Mutations in a minibinder against an Aha1-like domain protein

The target is an Activator of Hsp90 ATPase homologue 1/2-like C-terminal domain-containing protein from Actinomycetes. Its site is a largely hydrophobic patch of strands, bordered by acidic loops and a helix.

Target sequence: MTDTATRSINHAQFTIEREVPVAPAVAFQAFADPAIKSKWFGGEEGWELTEASADFRVGGIEINEGIFQETVTSRFVATYTDIVDNERLVYTYDMWLNGAHISTSVATWEFEPTSTGTKLTLVEFGAHLDGHDTGAQREEGTRELVAALGKYLESVA

Starting binder, 77 residues: QTKEERLKELVKEVQYNIVLQGARGAFKLTNKELEEKIREVIKENGINMTPEQEDDVVDVILERKKKVREKRGLPDN

Co-folded model of the target and the binder:
Amino acid sequence: MTDTATRSINHAQFTIEREVPVAPAVAFQAFADPAIKSKWFGGEEGWELTEASADFRVGGIEINEGIFQETVTSRFVATYTDIVDNERLVYTYDMWLNGAHISTSVATWEFEPTSTGTKLTLVEFGAHLDGHDTGAQREEGTRELVAALGKYLESVA
Amino acid sequence: QTKEERLKELVKEVQYNIVLQGARGAFKLTNKELEEKIREVIKENGINMTPEQEDDVVDVILERKKKVREKRGLPDN
Repeated sequence: MTDTATRSINHAQFTIEREVPVAPAVAFQAFADPAIKSKWFGGEEGWELTEASADFRVGGIEINEGIFQETVTSRFVATYTDIVDNERLVYTYDMWLNGAHISTSVATWEFEPTSTGTKLTLVEFGAHLDGHDTGAQREEGTRELVAALGKYLESVA
Repeated sequence: QTKEERLKELVKEVQYNIVLQGARGAFKLTNKELEEKIREVIKENGINMTPEQEDDVVDVILERKKKVREKRGLPDN
């Protein structure tokens, strides 16, 4: 039995800000429309996407699952908890790697209009389970995701 | 356990830790950057292997990157 000797919870929080050259409604639609979200969320080189669905409403569920080089299944399951069109999005989410529950998190996104577009602010906090990963590792991966979102929004500006 | 079977296990463990550490876009890295990342992952996670096995793991993963990029029409980098 391995559960008591290896069990832990590490708590972390991070903030990522990014200016994008599109109006808040355009930036928000990249989350609200699954066809647009698929262009920046998931599908990196080496990944085979096996499930992607989203019910974008309060109480709705988003699922994103993929397999990296036939070796690692990554599963993301989120519940949307608060949505204010073009202004704010809040969801909780869980992550699994190869069936192991590695974290539970809260993500908050704000879409603030600026003179040149929108300031995106992500604040995320999480409970990282049993030393699978850390908040710093999650932040690094999340910065890559925000960069992909930014590049997409720049391409449609 | 054959040498080939052991190598497959080591590759799986290294790839798992690449993903766990947030490097989901590892195949966008150059070959040099990816090799450095692989060796870093092996060291940081204490994955036991010989220097020969380490070189073999690097070679397998770089070949996988090359094949994925070819399939997407991307140049080797």

All structures here are predictions, and the binding outcomes are computed from them rather than measured.

At the start, the binder's first helix lays Y16, V19 and L20 on the patch formed by target W47, F68, V72 and L97. The following loop brings R24 to target W47 and F27 to target F68, while R69 and R72 in the third helix form salt bridges with target E45. Each step mutates the best design so far.

Step 1. Combining G22A, A23E, R72P and L74P is predicted to strongly disfavor complex formation. Binder loop residues G22 and A23 originally graze the target helix at E144, while R72 and L74 rest on target E45. The variant cannot be placed reliably on the target. Proline may disrupt the end of the third helix, and the new glutamate may repel E144, but the effects cannot be separated.

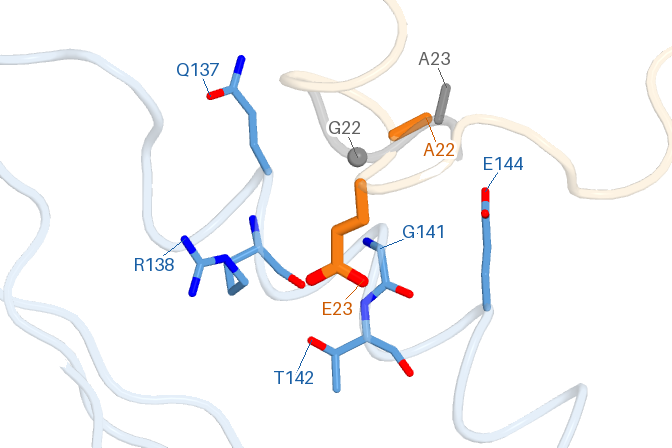
G22A and A23E, laid onto the earlier design's pose near target Q137, G141 and E144, with old side chains gray, new ones orange and target residues blue. The close-ups each come from a single predicted structure, whose polar contacts are dashed; some don't hold up in repeat predictions, and the text doesn't count them.

Step 2. After A23N, the binder is predicted to bind more loosely. The alanine only brushes target E144, and the asparagine finds no lasting partner. Nearby, binder Q21 stops touching target Q137, so the cost may be indirect, through a small rearrangement of the loop.

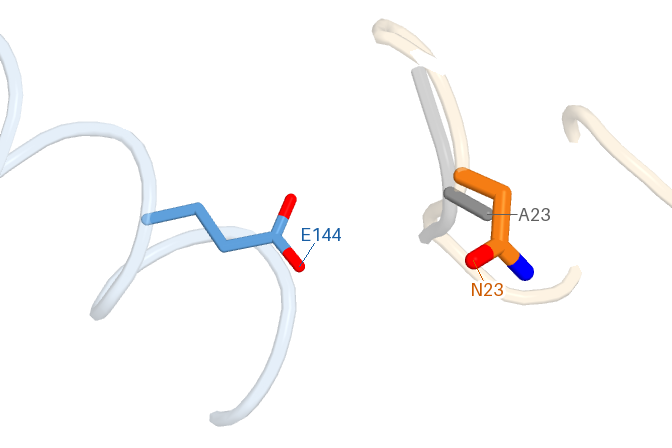
A23N beside target E144.

Step 3. Binding is assessed for the F27I and R72L variant, which is predicted to bind far less strongly than the starting design. Binder F27 lies against target E45, G46, F68 and Q69, while R72 pairs with E45 and hydrogen-bonds to the backbone of target G43. With both replaced, no dependable binding mode emerges. Loss of the broad ring, the positive charge or both could be responsible.

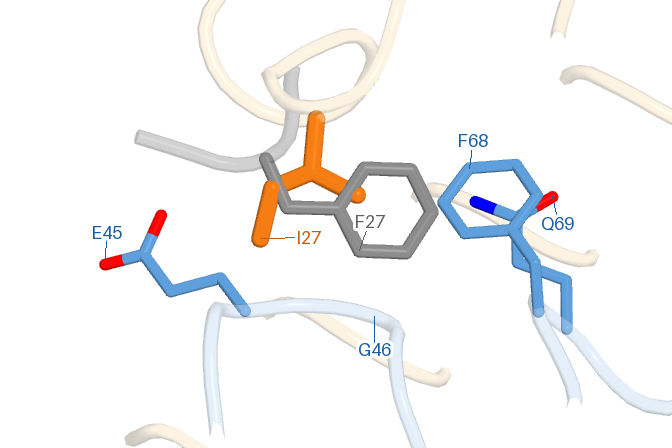
F27I with target E45, G46, F68 and Q69.

Step 4. Due to Q21K, F27Y, R64Y and R72H, the modelled interaction is undermined. Binder K21 and Y27 keep their predecessors' contacts, but Y64 in the third helix retains little hold on target Q69. H72 hardly reaches target E45, and the salt bridges from both positions 69 and 72 disappear. Poorer pairing with this acidic loop is a plausible cause, though no mutation is isolated.

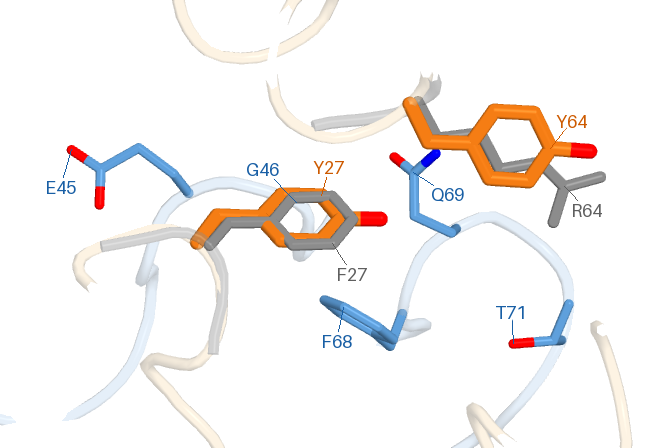
F27Y and R64Y with target E45, F68, Q69 and T71.

Step 5. Consider L20A with Q21D, both in the first helix. The pair is predicted to help binding and is carried forward. Binder L20 sits against target L97, H132 and D133, which alanine only skims. D21 turns a simple contact with target Q137 into a hydrogen bond, despite lying near the like-charged target E140. The gain may come from that bond or from removing a bulky leucine from a partly polar edge.

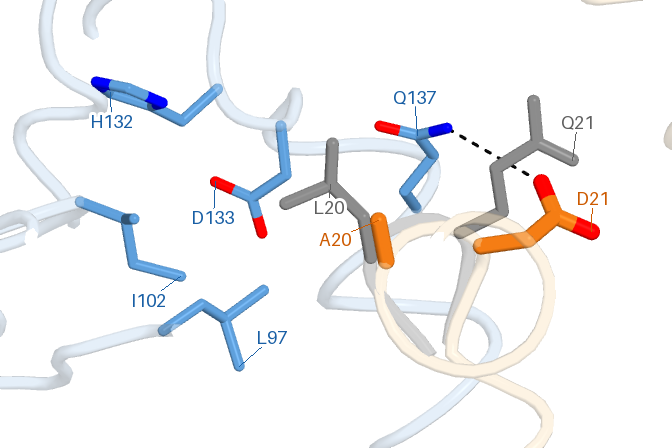
L20A and Q21D with target L97, H132, D133 and Q137.

Step 6. Next to the best design so far, the K12E variant is expected to bind about equally well. Either residue at this first-helix position leans on target T71, which suggests that the contact depends on the side chain's carbon stem more than its charge. The design keeps K12.

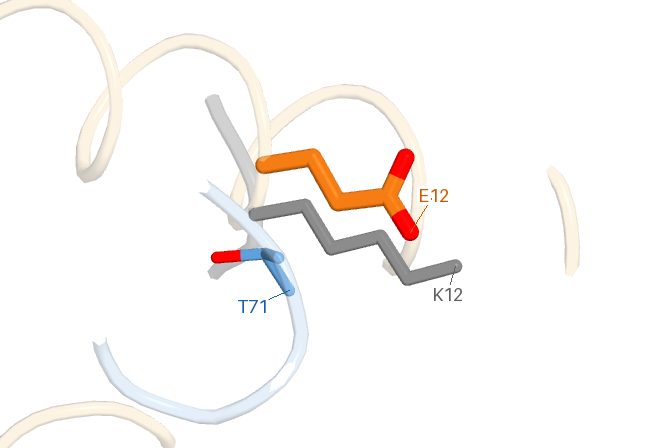
K12E beside target T71.

Step 7. V19F is expected to disfavor complex formation by a wide margin. The binder's valine nestles among target W47, F68 and V72, whereas the phenylalanine variant has no convincing placement. The patch is hydrophobic, but a rigid ring is probably too large to let the first helix seat against it.

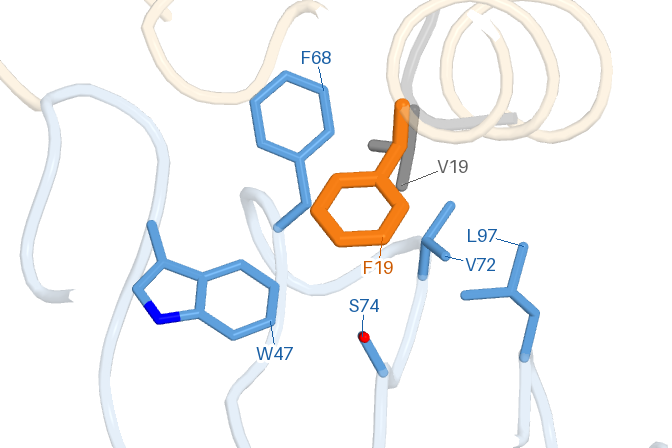
V19F among target W47, F68, V72 and L97.

Step 8. After F27Y, K28L, R64S and R72M, the binder is predicted to bind much more loosely. Binder K28 and R72 originally meet target E45, and R64 meets target Q69; the new contacts are too uncertain to describe. Tyrosine keeps the contacts of position 27 in step 4, so the removal of three positive charges near an acidic surface is the likelier, though unproven, explanation.

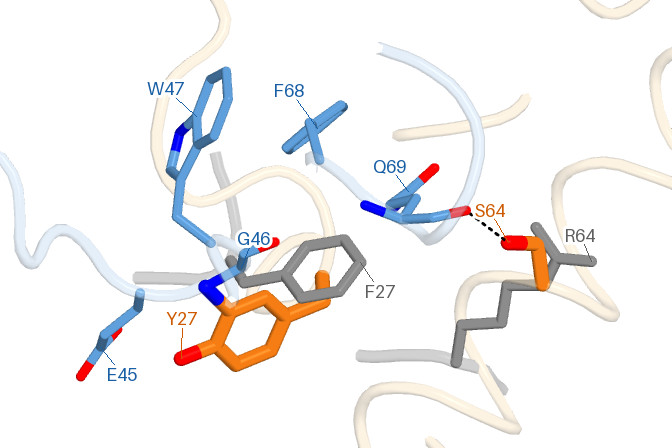
F27Y and R64S with target E45, W47, F68 and Q69.

Step 9. Assessed for binding, the F27Q variant is predicted to hold the target far less strongly than the best design so far. Where the ring covers target E45, G46, F68 and Q69, glutamine merely grazes E45. The binder shifts, and although its K28 gains a salt bridge to target E44, D21 loses its hydrogen bond to target Q137 and R24 its backbone bond to target W47. This single mutation suggests that the ring keeps the wider interface in register.

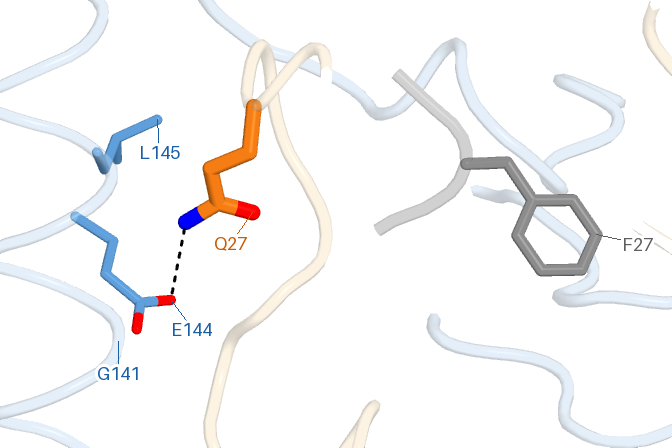
F27Q, with the earlier binder laid onto the variant's pose and target G141, E144 and L145 drawn.

Step 10. Due to Q15L, A23N, R64K and K67E, the computed interaction is reinforced, and all four are carried forward. In the first helix, L15 gives up glutamine's hydrogen bond to target T71 and lies against both T71 and F68, a reasonable setting for a nonpolar side chain. Binder K64 still meets target Q69, while N23 and E67 have no stable partners. Binder D21 settles against target Q137 and is no longer close to E140. No one mutation can take the credit, and A23N, unfavorable alone in step 2, may just be a passenger.

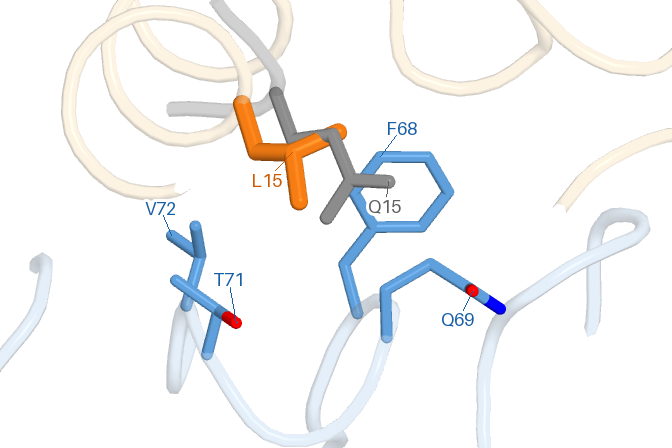
Q15L with target F68, Q69, T71 and V72.

Step 11. Consider V19A with K64R. Together they are predicted to hurt binding. Alanine keeps contact with target W47 and V72 but falls short of F68 and L97. Binder I18 now touches F68, yet the hydrogen bonds from D21 to target Q137 and from R24 to target S74 are lost. Since either residue at position 64 reaches target Q69, an underfilled hydrophobic patch seems the more likely cause.

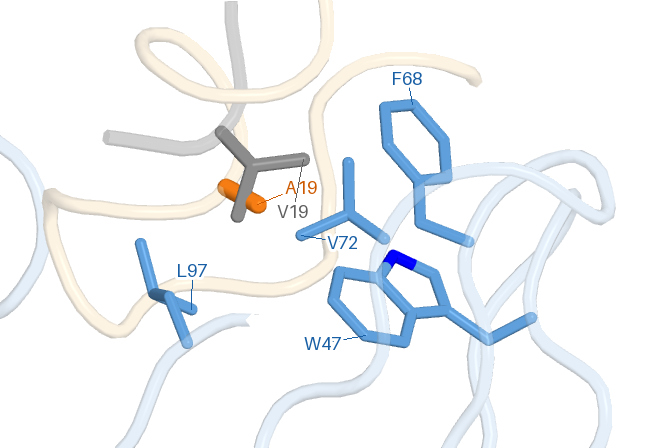
V19A among target W47, F68, V72 and L97.

Step 12. Next to the best design so far, the V19L, A20D, F27L and R72M variant is expected to bind far worse, and no trustworthy arrangement is found for it. The mutations alter the binder's contacts with the hydrophobic patch and the target's E45 loop at once, and put an acid at a position near target D133. Crowding, repulsion and loss of the ring or the arginine could each contribute.

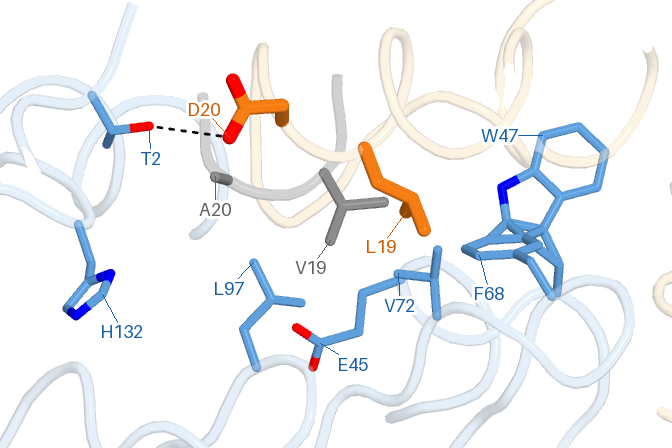
V19L and A20D with target W47, F68, V72, L97 and H132.

Step 13. R24T with R69K is predicted to disfavor complex formation. Threonine preserves the backbone hydrogen bond and packing with target W47, but loses the bond to target S74, presumably because it is too short. K69 maintains the salt bridge to target E45, although binder R72 lets go of the target G43 backbone. Either loss could matter.

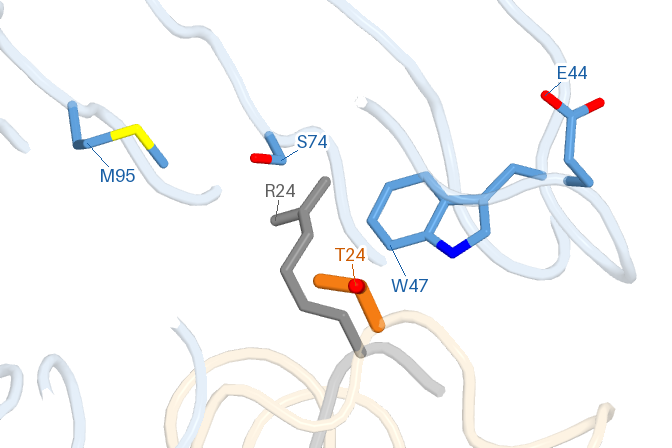
R24T with target E44, W47, S74 and M95.

Step 14. After N17R, the binder is expected to bind tighter, and the mutation is carried forward. The asparagine in the first helix has no consistent contact with the target, whereas arginine hydrogen-bonds to the backbone of target H132. Its length appears to extend the interface to this loop, and its charge may also suit the neighboring target D133.

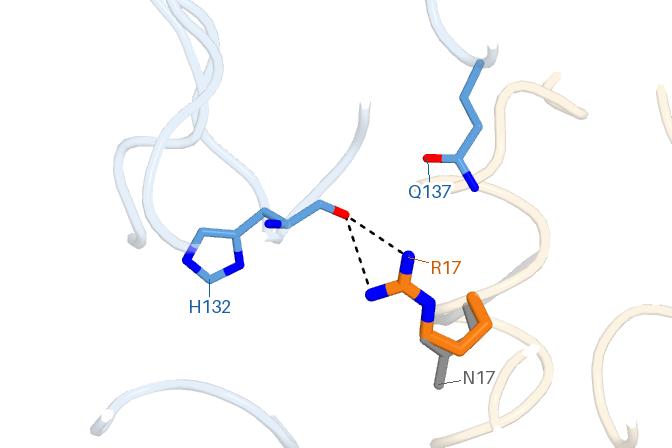
N17R with target H132 and Q137.

Step 15. Binding is assessed for G22Y, and the variant is predicted to bind far less strongly than the best design so far. The glycine lightly touches target Q137, G141 and E144. Tyrosine does settle against E144, but the binder moves, and its R24 leaves target W47 for F76. There seems to be too little room for a ring between the binder loop and the target helix.

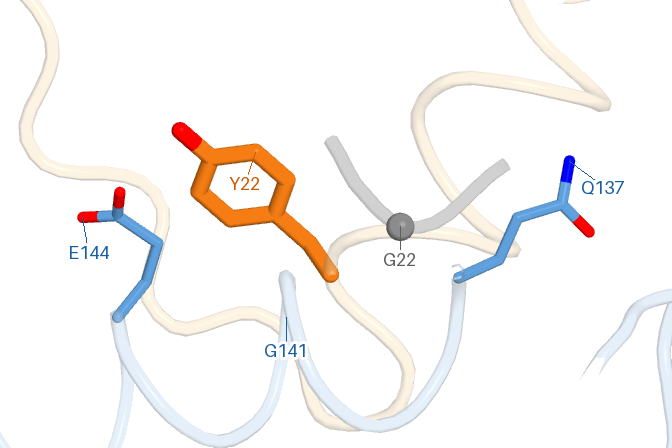
G22Y facing target Q137, G141 and E144.

Step 16. Due to G22N, the modelled interaction is severely undermined. Asparagine only brushes target G141 and E144, yet the binder again shifts, and its R24 loses both target W47 and S74. Since a modest polar side chain is also disruptive, the position probably needs glycine's small size or its unusual backbone freedom. G22A may have contributed in the same way in step 1.

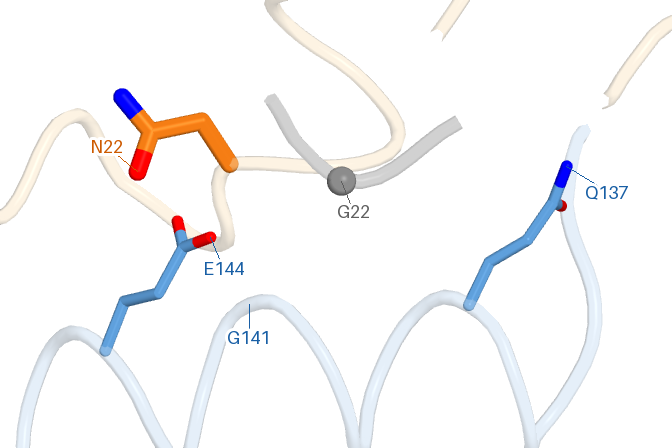
G22N facing target Q137, G141 and E144.

The best design overall is that of step 14, carrying Q15L, N17R, L20A, Q21D, A23N, R64K and K67E. It is predicted to bind far better than the start, with a confidently modelled interface.

Final sequence: QTKEERLKELVKEVLYRIVADGNRGAFKLTNKELEEKIREVIKENGINMTPEQEDDVVDVILEKKKEVREKRGLPDN

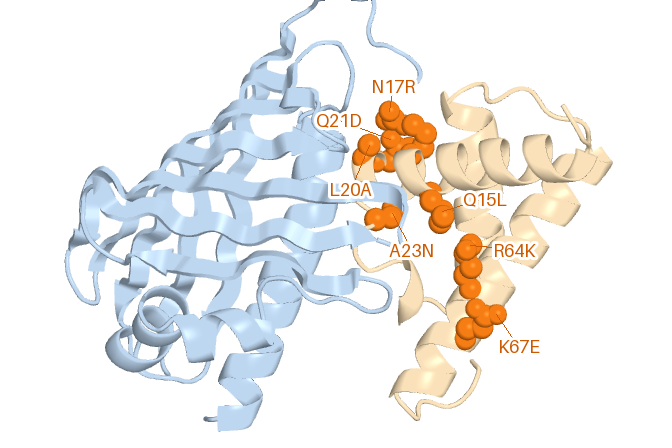
The final complex, with the target pale blue, the binder pale orange and side chains that differ from the start as orange spheres.

The predictions favor a binder with valine at position 19 on the target's hydrophobic patch, phenylalanine at 27 against target F68 and the E45 loop, and glycine at 22 beside the target helix. They also favor arginine at 17 to reach the backbone of target H132. Evidence from combined mutations supports arginine at 24 for target W47 and S74, long basic side chains at 69 and 72 near target E45, leucine at 15, alanine at 20 and aspartate at 21 for target Q137. Position 12 accepts either charge. The predictions argue against adding a side chain at 22, enlarging or shrinking 19, removing the ring at 27, and stripping positive charge from the face that meets the E45 loop.